Interviewer: Which surface of the target does the binder cover?

Designer: The target is HypA, a hydrogenase maturation factor from Candidatus Methanosuratincola. The binder, a 94-residue minibinder, lies across its first helix, several strands and the neighbouring loops. Every structure and effect on binding here comes from a prediction model, and none is measured.

Interviewer: The target sequence is: MHEFSLATSLIDYVSEVAKKNGIAKVRELHLEVGDMTHIDPRQLRFCIKIAGQNTVAQGSRVYIKRRSPVLKCLGCGASSKLKRGKSISDYSMTCPACGSEDVELEGGRELLLKRIKGVKKEDPGEKFTS

The starting binder is: GPPGGPPPGSPDDILAIYYVMKFLFEALKFIQRVKDPEVKRRLMELGEEYFQLINKLSELLREGSPEAMKEAERVRRELERYKEELERIMAENQ

A model of the two together, with the target as the first chain:
């Protein structure tokens, strides 16, 4: 259900971007989805297919890259991906490079349209833009 | 290709998971620093229950049936109760 609402918003945005950039047909959509969301990428892809019917995005391929949250050390500046654990004992909130406890959790809530690939249209009298 | 960007709007369910995970990780930072072994043990027990409730909430939200959403609301109330207890113990052991 919520994947459908997101897909609808995404297709509206893609259609707007396509219009502004003179894209006649969208071939590919490249998304990043954060692990700290509850979004199922398979369900989201299906919902995008449905929401994209009768739009410039009909038949487009959807590529989804998952994004892990990052443990960022304020002591030494190192970053490490926070892997999903089965128990809280699987987590250490300590920098693996320097042992500092001064760490922050960043990212993992992404829902980003990174790239649209498509076919530009030729308009009489208009300049071609990319 | 055209520039990318975030789509408008995010469901409240994404924010719910984000907030409960964020709280858990802040609690873990505190728990790591606790020196009293009995307090640390208690906080770890509550934190583990909290983590398992987050996992249950995530699965229910993915399912999304009317029954799953009713159960998700019950789980949200449980998460709030565990958060309150964690906060109380952490405040007492600053």
């Amino acid at each position: 259900m919520h994947e459908f609402s997101l897909a609808t918003s995404l297709i509206d945005y893609v259609s707007e971007v396509a219009k502004k950039n003179g894209i006649a047909k969208v071939r590919e959509l490249h998304l990043e989805v954060g692990d700290m969301t509850h979004i199922d990428p398979r369900q989201l892809r299906f919902c995008i297919k449905i929401a994209g019917q009768n739009t410039v995005a009909q038949g487009s391929r959807v590529y989804i890259k998952r994004r892990s949250p990052v443990l960022k050390c304020l002591g030494c500046g190192a970053s490490s991906k926070l892997k999903r654990g089965k128990s809280i004992s699987d987590y250490s909130m300590t920098c693996p490079a320097c042992g500092s406890e001064d760490v922050e959790l960043e990212g993992g809530r992404e829902l980003l349209l990174k790239r649209i690939k498509g076919v530009k249209k030729e308009d009489p009298g208009e300049k071609f833009t990319s | 290709g055209p520039p990318g960007g975030p789509p408008p709007g995010s469901p409240d369910d994404i924010l719910a998971i984000y907030y409960v995970m964020k709280f858990l990780f802040e609690a873990l930072k505190f728990i790591q620093r606790v020196k009293d072994p009995e307090v640390k043990r208690r906080l770890m027990e509550l934190g583990e229950e909290y983590f398992q409730l987050i996992n249950k909430l995530s699965e229910l939200l993915r399912e999304g049936s009317p029954e799953a959403m009713k159960e998700a609301e019950r789980v949200r109330r449980e998460l709030e109760r565990y958060k309150e207890e964690l906060e109380r113990i952490m405040a007492e052991n600053q």

Each variant is compared with the best design so far, the reference. Phe51, in the binder's second helix, rests against target residues Gly85 to Ile88 and Tyr91. Is Phe51 to Pro predicted to be better, worse or the same?

Designer: Far worse, with no reliable binding pose. Proline removes the broad ring and probably disrupts the helix too.

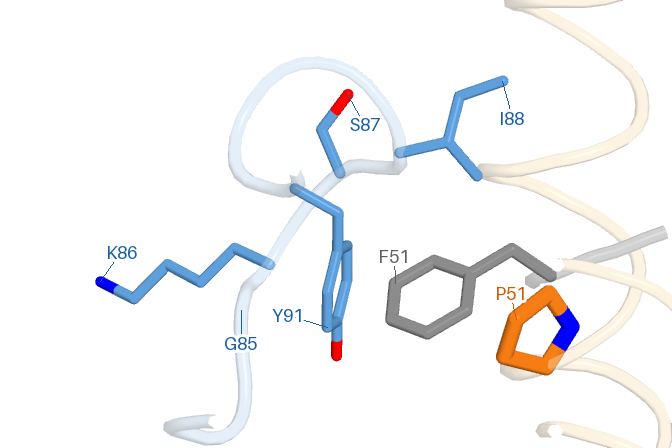
Phe51 to Pro, overlaid by target Gly85 to Ile88 and Tyr91, with the old side chain gray, the new orange and target residues blue. Only one of the repeated predictions is pictured each time, with dashes for its possible hydrogen bonds; the discussion ignores those that don't recur across predictions.

Interviewer: Lys29, in the binder's first helix, touches target Met93 and hydrogen-bonds to the Val103 backbone. Any predicted penalty from Lys29 to Glu?

Designer: Yes, a large one, and the model finds no convincing complex. Glutamate cannot donate that bond, and nearby acidic target residues such as Glu104 may repel it.

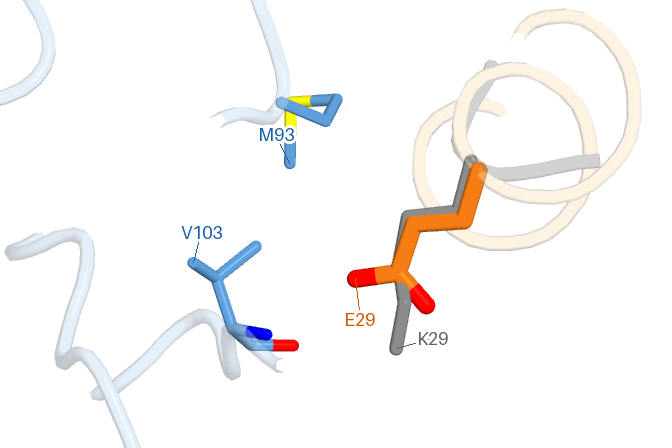
Lys29 to Glu, overlaid by target Met93 and Val103.

Interviewer: Phe25, in the first helix, sits against target Leu82, Tyr91, Met93 and Leu105. Claim: Phe25 to Leu improves predicted binding. Agree or disagree?

Designer: Disagree; it's about equal. Leucine reaches the same residues, suggesting that this greasy patch does not require a ring.

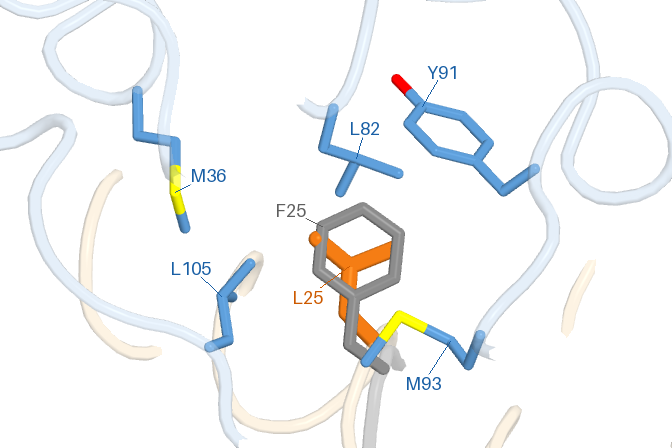
Phe25 to Leu, with target Leu82, Tyr91, Met93 and Leu105.

Interviewer: Further along that helix, Gln32 touches target Met93 and hydrogen-bonds to its backbone and to Thr94. How does Gln32 to Phe compare in the model?

Designer: Worse. The ring still meets Met93 but makes neither hydrogen bond, probably leaving those polar groups poorly partnered.

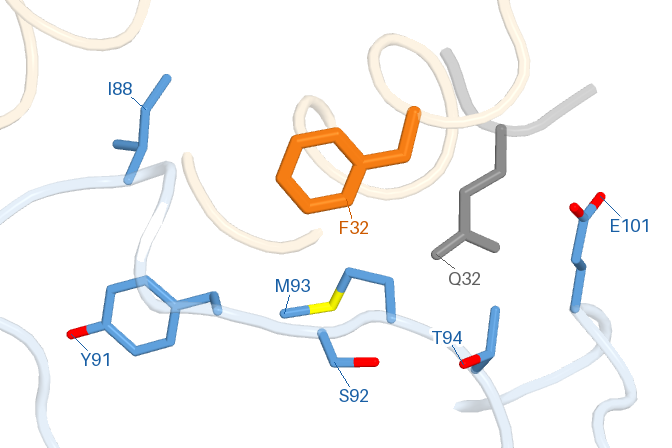
Gln32 to Phe, with target Met93 and Thr94.

Interviewer: Pro2, in the binder's opening loop, contacts target Asn21, Ile23 and Ile116. Does Pro2 to Asn carry a predicted cost?

Designer: None, and no bonus either. Asparagine lies against Arg115 instead, so this end of the chain seems adaptable.

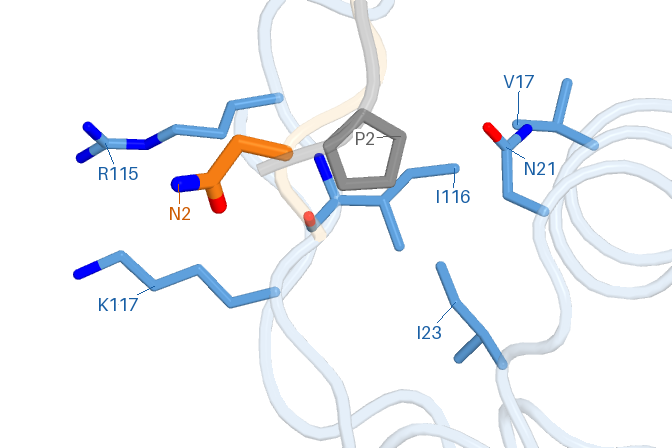
Pro2 to Asn, with target Asn21, Ile23, Arg115 and Ile116.

Interviewer: Tyr18, in the first helix, leans on target Met36 and Arg109. Suppose I say Tyr18 to Val binds better in the model?

Designer: Agreed, and it becomes the reference. Valine keeps Arg109 and trades Met36 for Thr37, while binder Leu28 gains contact with Met93. The smaller side chain may let the helix settle more snugly.

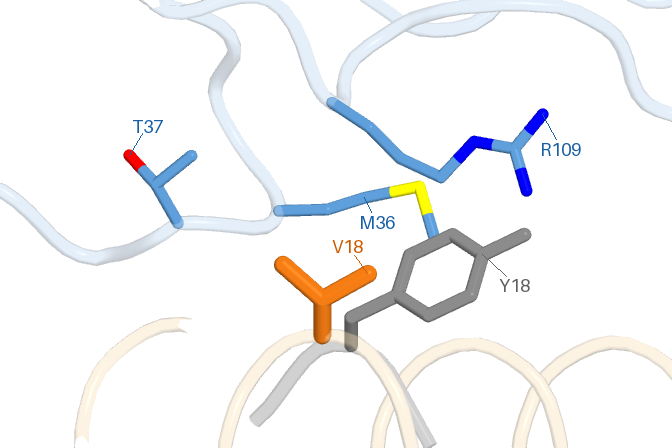
Tyr18 to Val, with target Met36, Thr37 and Arg109.

Interviewer: Next door, Ile17 touches target His38. Is Ile17 to Phe expected to be better, worse or the same?

Designer: Far worse. His38 is still in contact, but the binder's opening loop loses Ile23, Leu112 and Ile116 on the target. The ring may be too bulky, though the local contacts don't explain so large a drop.

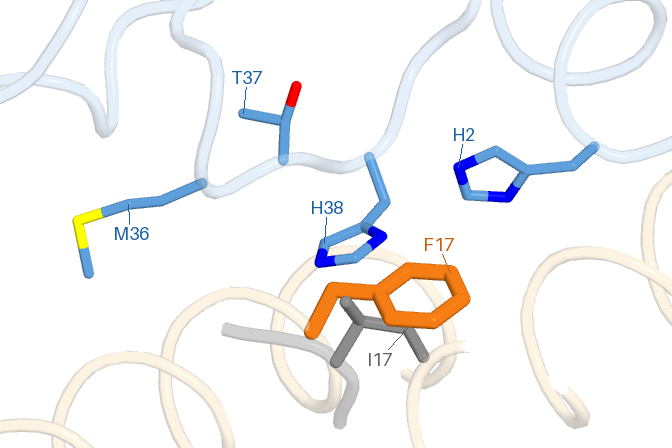
Ile17 to Phe, with target Met36, Thr37 and His38.

Interviewer: In this reference, Lys29 has its Met93 contact and Val103 backbone bond, plus a salt bridge to target Glu104. Any computed penalty from Lys29 to Ile?

Designer: None; it's a bonus, and Ile29 joins Val18 in the reference. Isoleucine nestles against Met93 and Val103. Hydrophobic contact apparently outweighs the lost polar bonds, a compensation glutamate could not offer.

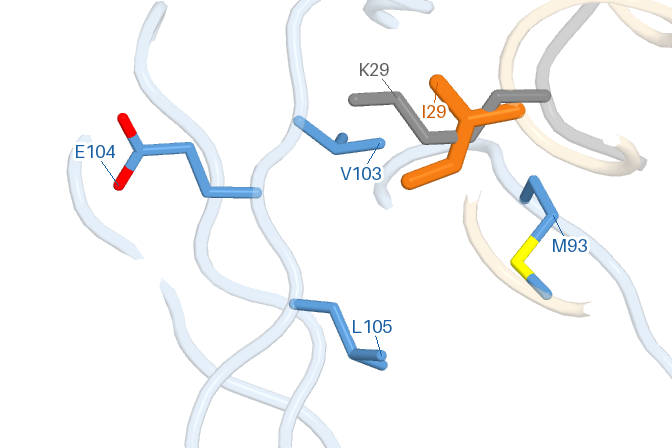
Lys29 to Ile, with target Met93, Val103 and Glu104.

Interviewer: Leu61, in the second helix, touches target His2. Claim: Leu61 to Met is the better predicted binder.

Designer: Disagree; they're about level. Methionine also reaches His2, and one medium nonpolar side chain seems to serve as well as the other.

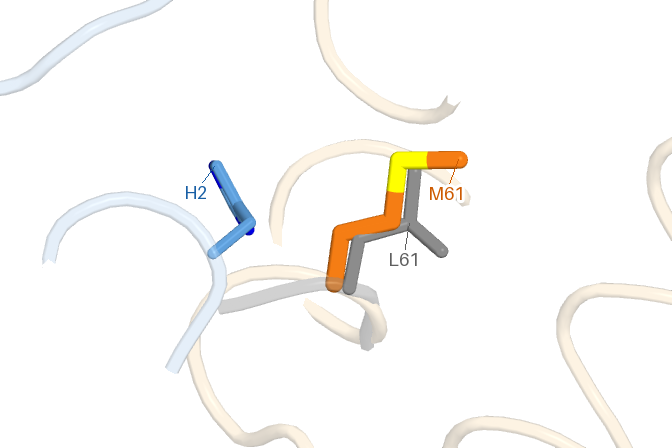
Leu61 to Met, with target His2.

Interviewer: Met21, in the first helix, lies against target Met36 and His38. Where does the prediction put Met21 to Phe?

Designer: Far below the reference. Both contacts remain, so they don't account for it. Possibly a rigid ring fits badly where flexible methionine can adapt.

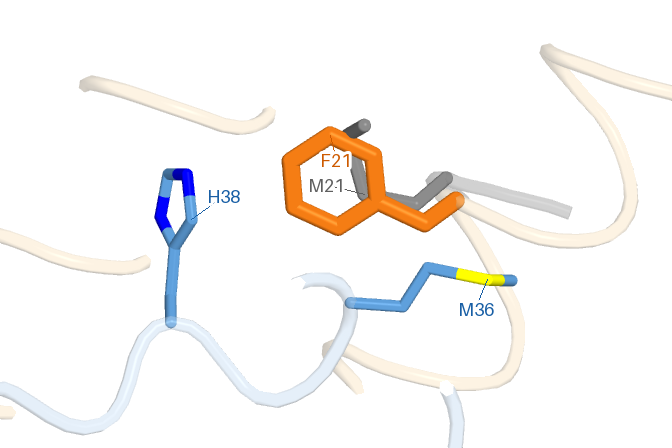
Met21 to Phe, with target Met36 and His38.

Interviewer: Glu48, in the second helix, touches target Ser87 and Ile88, hydrogen-bonding to the serine and the isoleucine backbone. Is there a modelled penalty for Glu48 to Asp?

Designer: No, nor a gain. The shorter aspartate keeps only the Ile88 contact, so those hydrogen bonds appear dispensable.

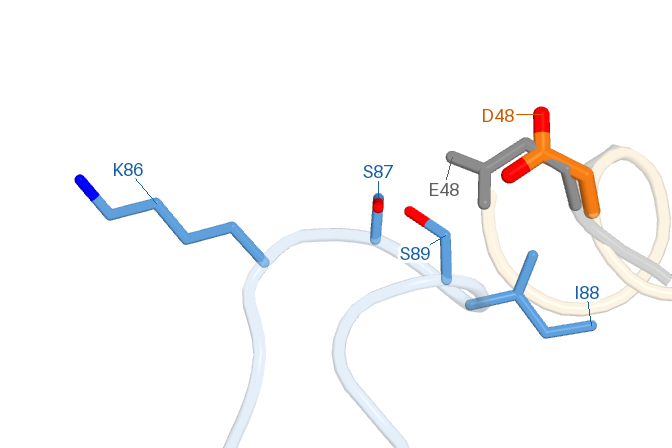
Glu48 to Asp, with target Ser87 and Ile88.

Interviewer: Lys22, in the first helix, lies against target Arg109, positive beside positive. Would you agree that Lys22 to Arg improves predicted binding?

Designer: No, it's about equal. Arginine keeps both the contact and the like-charge pairing, so the chemistry changes little.

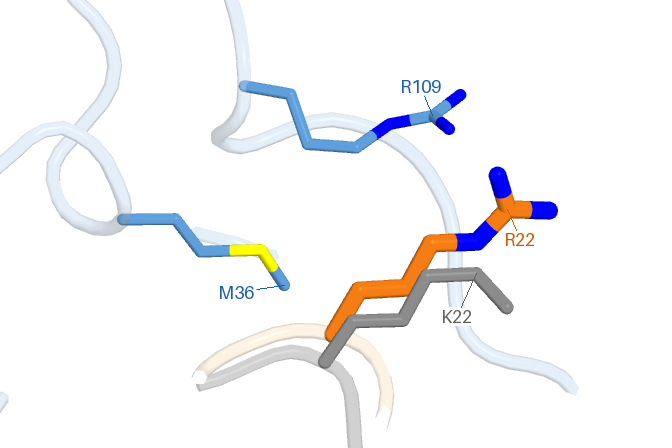
Lys22 to Arg, with target Met36 and Arg109.

Interviewer: Arg62, in the second helix, touches target Met1, forms a salt bridge with Glu3 and hydrogen-bonds to the His38 backbone. Is Arg62 to Leu better, worse or the same in the model?

Designer: Worse. The binder shifts, and leucine meets Gln43 and Leu44 instead. Arginine's polar bonds probably help hold this end in place.

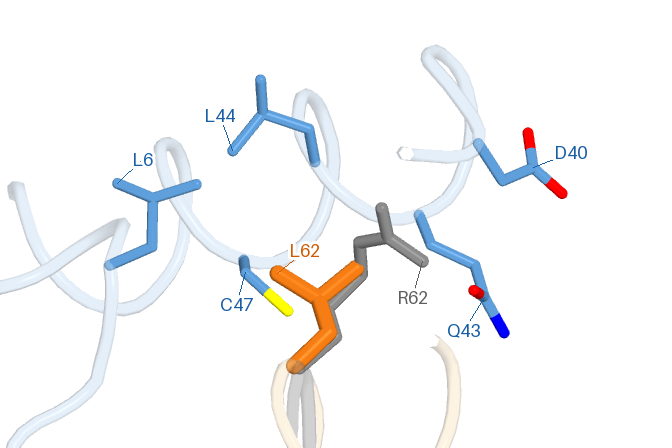
Arg62 to Leu, overlaid by target Gln43 and Leu44.

Interviewer: Phe25 now contacts target Met36, Tyr91, Met93 and Leu105. Any expected penalty from Phe25 to Arg?

Designer: Yes, a heavy one. The binder adopts a different pose, with the arginine against target Ile50. The patch that accepts leucine presumably cannot bury a charge.

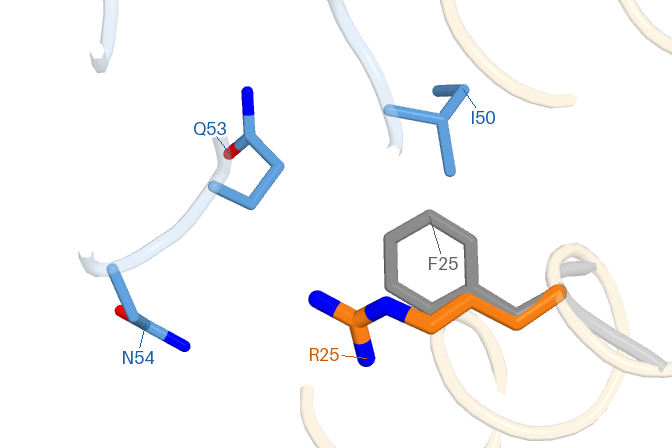
Phe25 to Arg, overlaid by target Ile50, Gln53 and Asn54.

Interviewer: Phe51 currently covers target Gly85 to Ile88. Claim: Phe51 to Asn is predicted to bind better.

Designer: Disagree; it's far worse, and no dependable pose emerges. A small polar side chain probably cannot replace the ring's cover over that loop.

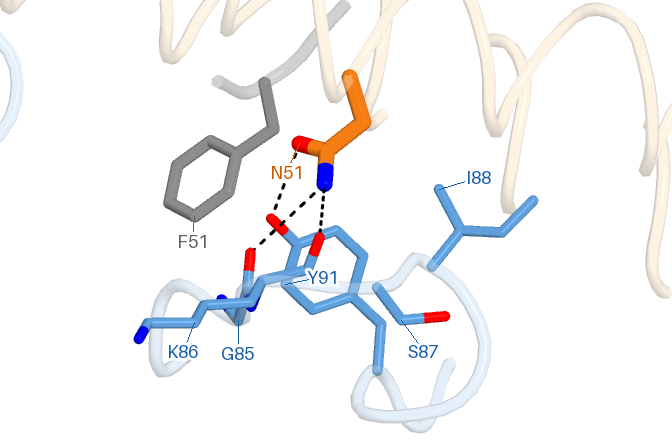
Phe51 to Asn, with target Gly85 to Ile88 and Tyr91.

Interviewer: And Phe51 to Asp, against the same loop: is the prediction better, worse or unchanged?

Designer: Worse. Aspartate touches only Ile88, and binder Glu48 and Gln52 lose their hydrogen bonds to the loop's backbone. Again the ring seems to be missed, though the contacts don't show why aspartate suffers less than asparagine.

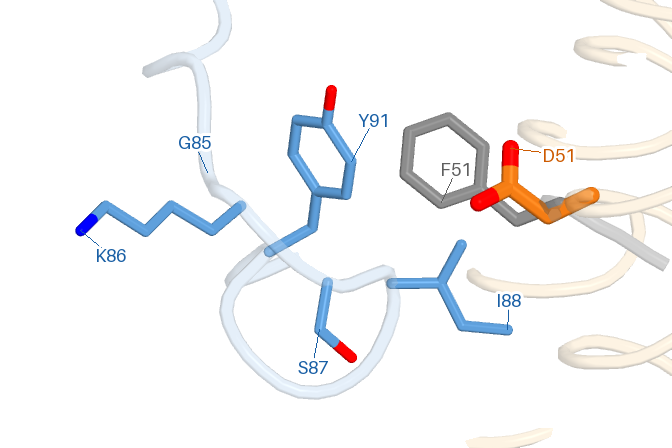
Phe51 to Asp, with target Gly85 to Ile88 and Tyr91.

Interviewer: In the present reference, Gln32 touches target Met93 without its earlier hydrogen bonds. Any predicted penalty from Gln32 to Asn?

Designer: None; it's a gain, and the swap is kept. Asparagine touches Met93 and restores the bonds to its backbone and to Thr94. The shorter amide seems to suit the spacing here, offering polar groups that phenylalanine lacks.

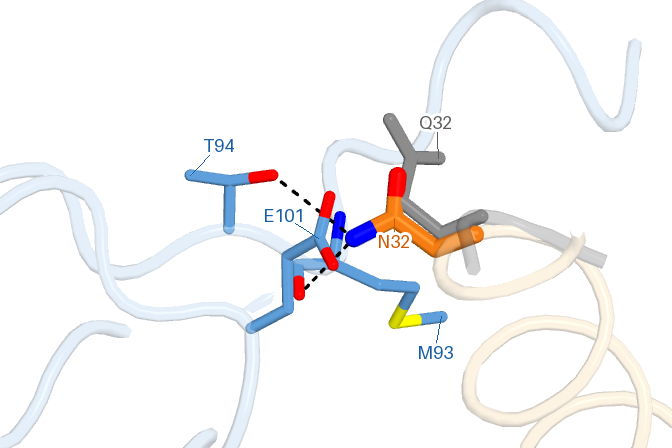
Gln32 to Asn, with target Met93, Thr94 and Glu101.

Interviewer: Which design is best overall?

Designer: The one combining Tyr18 to Val, Lys29 to Ile and Gln32 to Asn. It is predicted to bind far better than the start, with a confidently modelled interface.

Its sequence is: GPPGGPPPGSPDDILAIVYVMKFLFEALIFINRVKDPEVKRRLMELGEEYFQLINKLSELLREGSPEAMKEAERVRRELERYKEELERIMAENQ

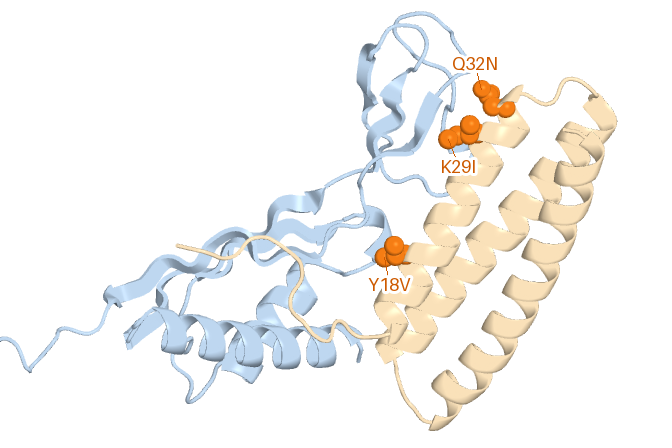
The final complex, with the target pale blue, the binder pale orange and the changed side chains as orange spheres.

Interviewer: So what does this target want from a binder?

Designer: The predictions favor a hydrophobic face on the first helix: phenylalanine or leucine at binder position 25 against target Tyr91, Met93 and Leu105, isoleucine at 29 against Met93 and Val103, and compact valine at 18 beside Thr37. At 32 they favor a short amide that bonds to the Met93 backbone and Thr94. On the second helix, they favor keeping Phe51 over the target's Gly85 to Ile88 loop and Arg62 paired with Glu3.

Binder positions 2, 22, 48 and 61 tolerate the swaps tried. The things to avoid are phenylalanine at 17, 21 or 32, arginine at 25, glutamate at 29, leucine at 62, and proline or a small polar side chain at 51.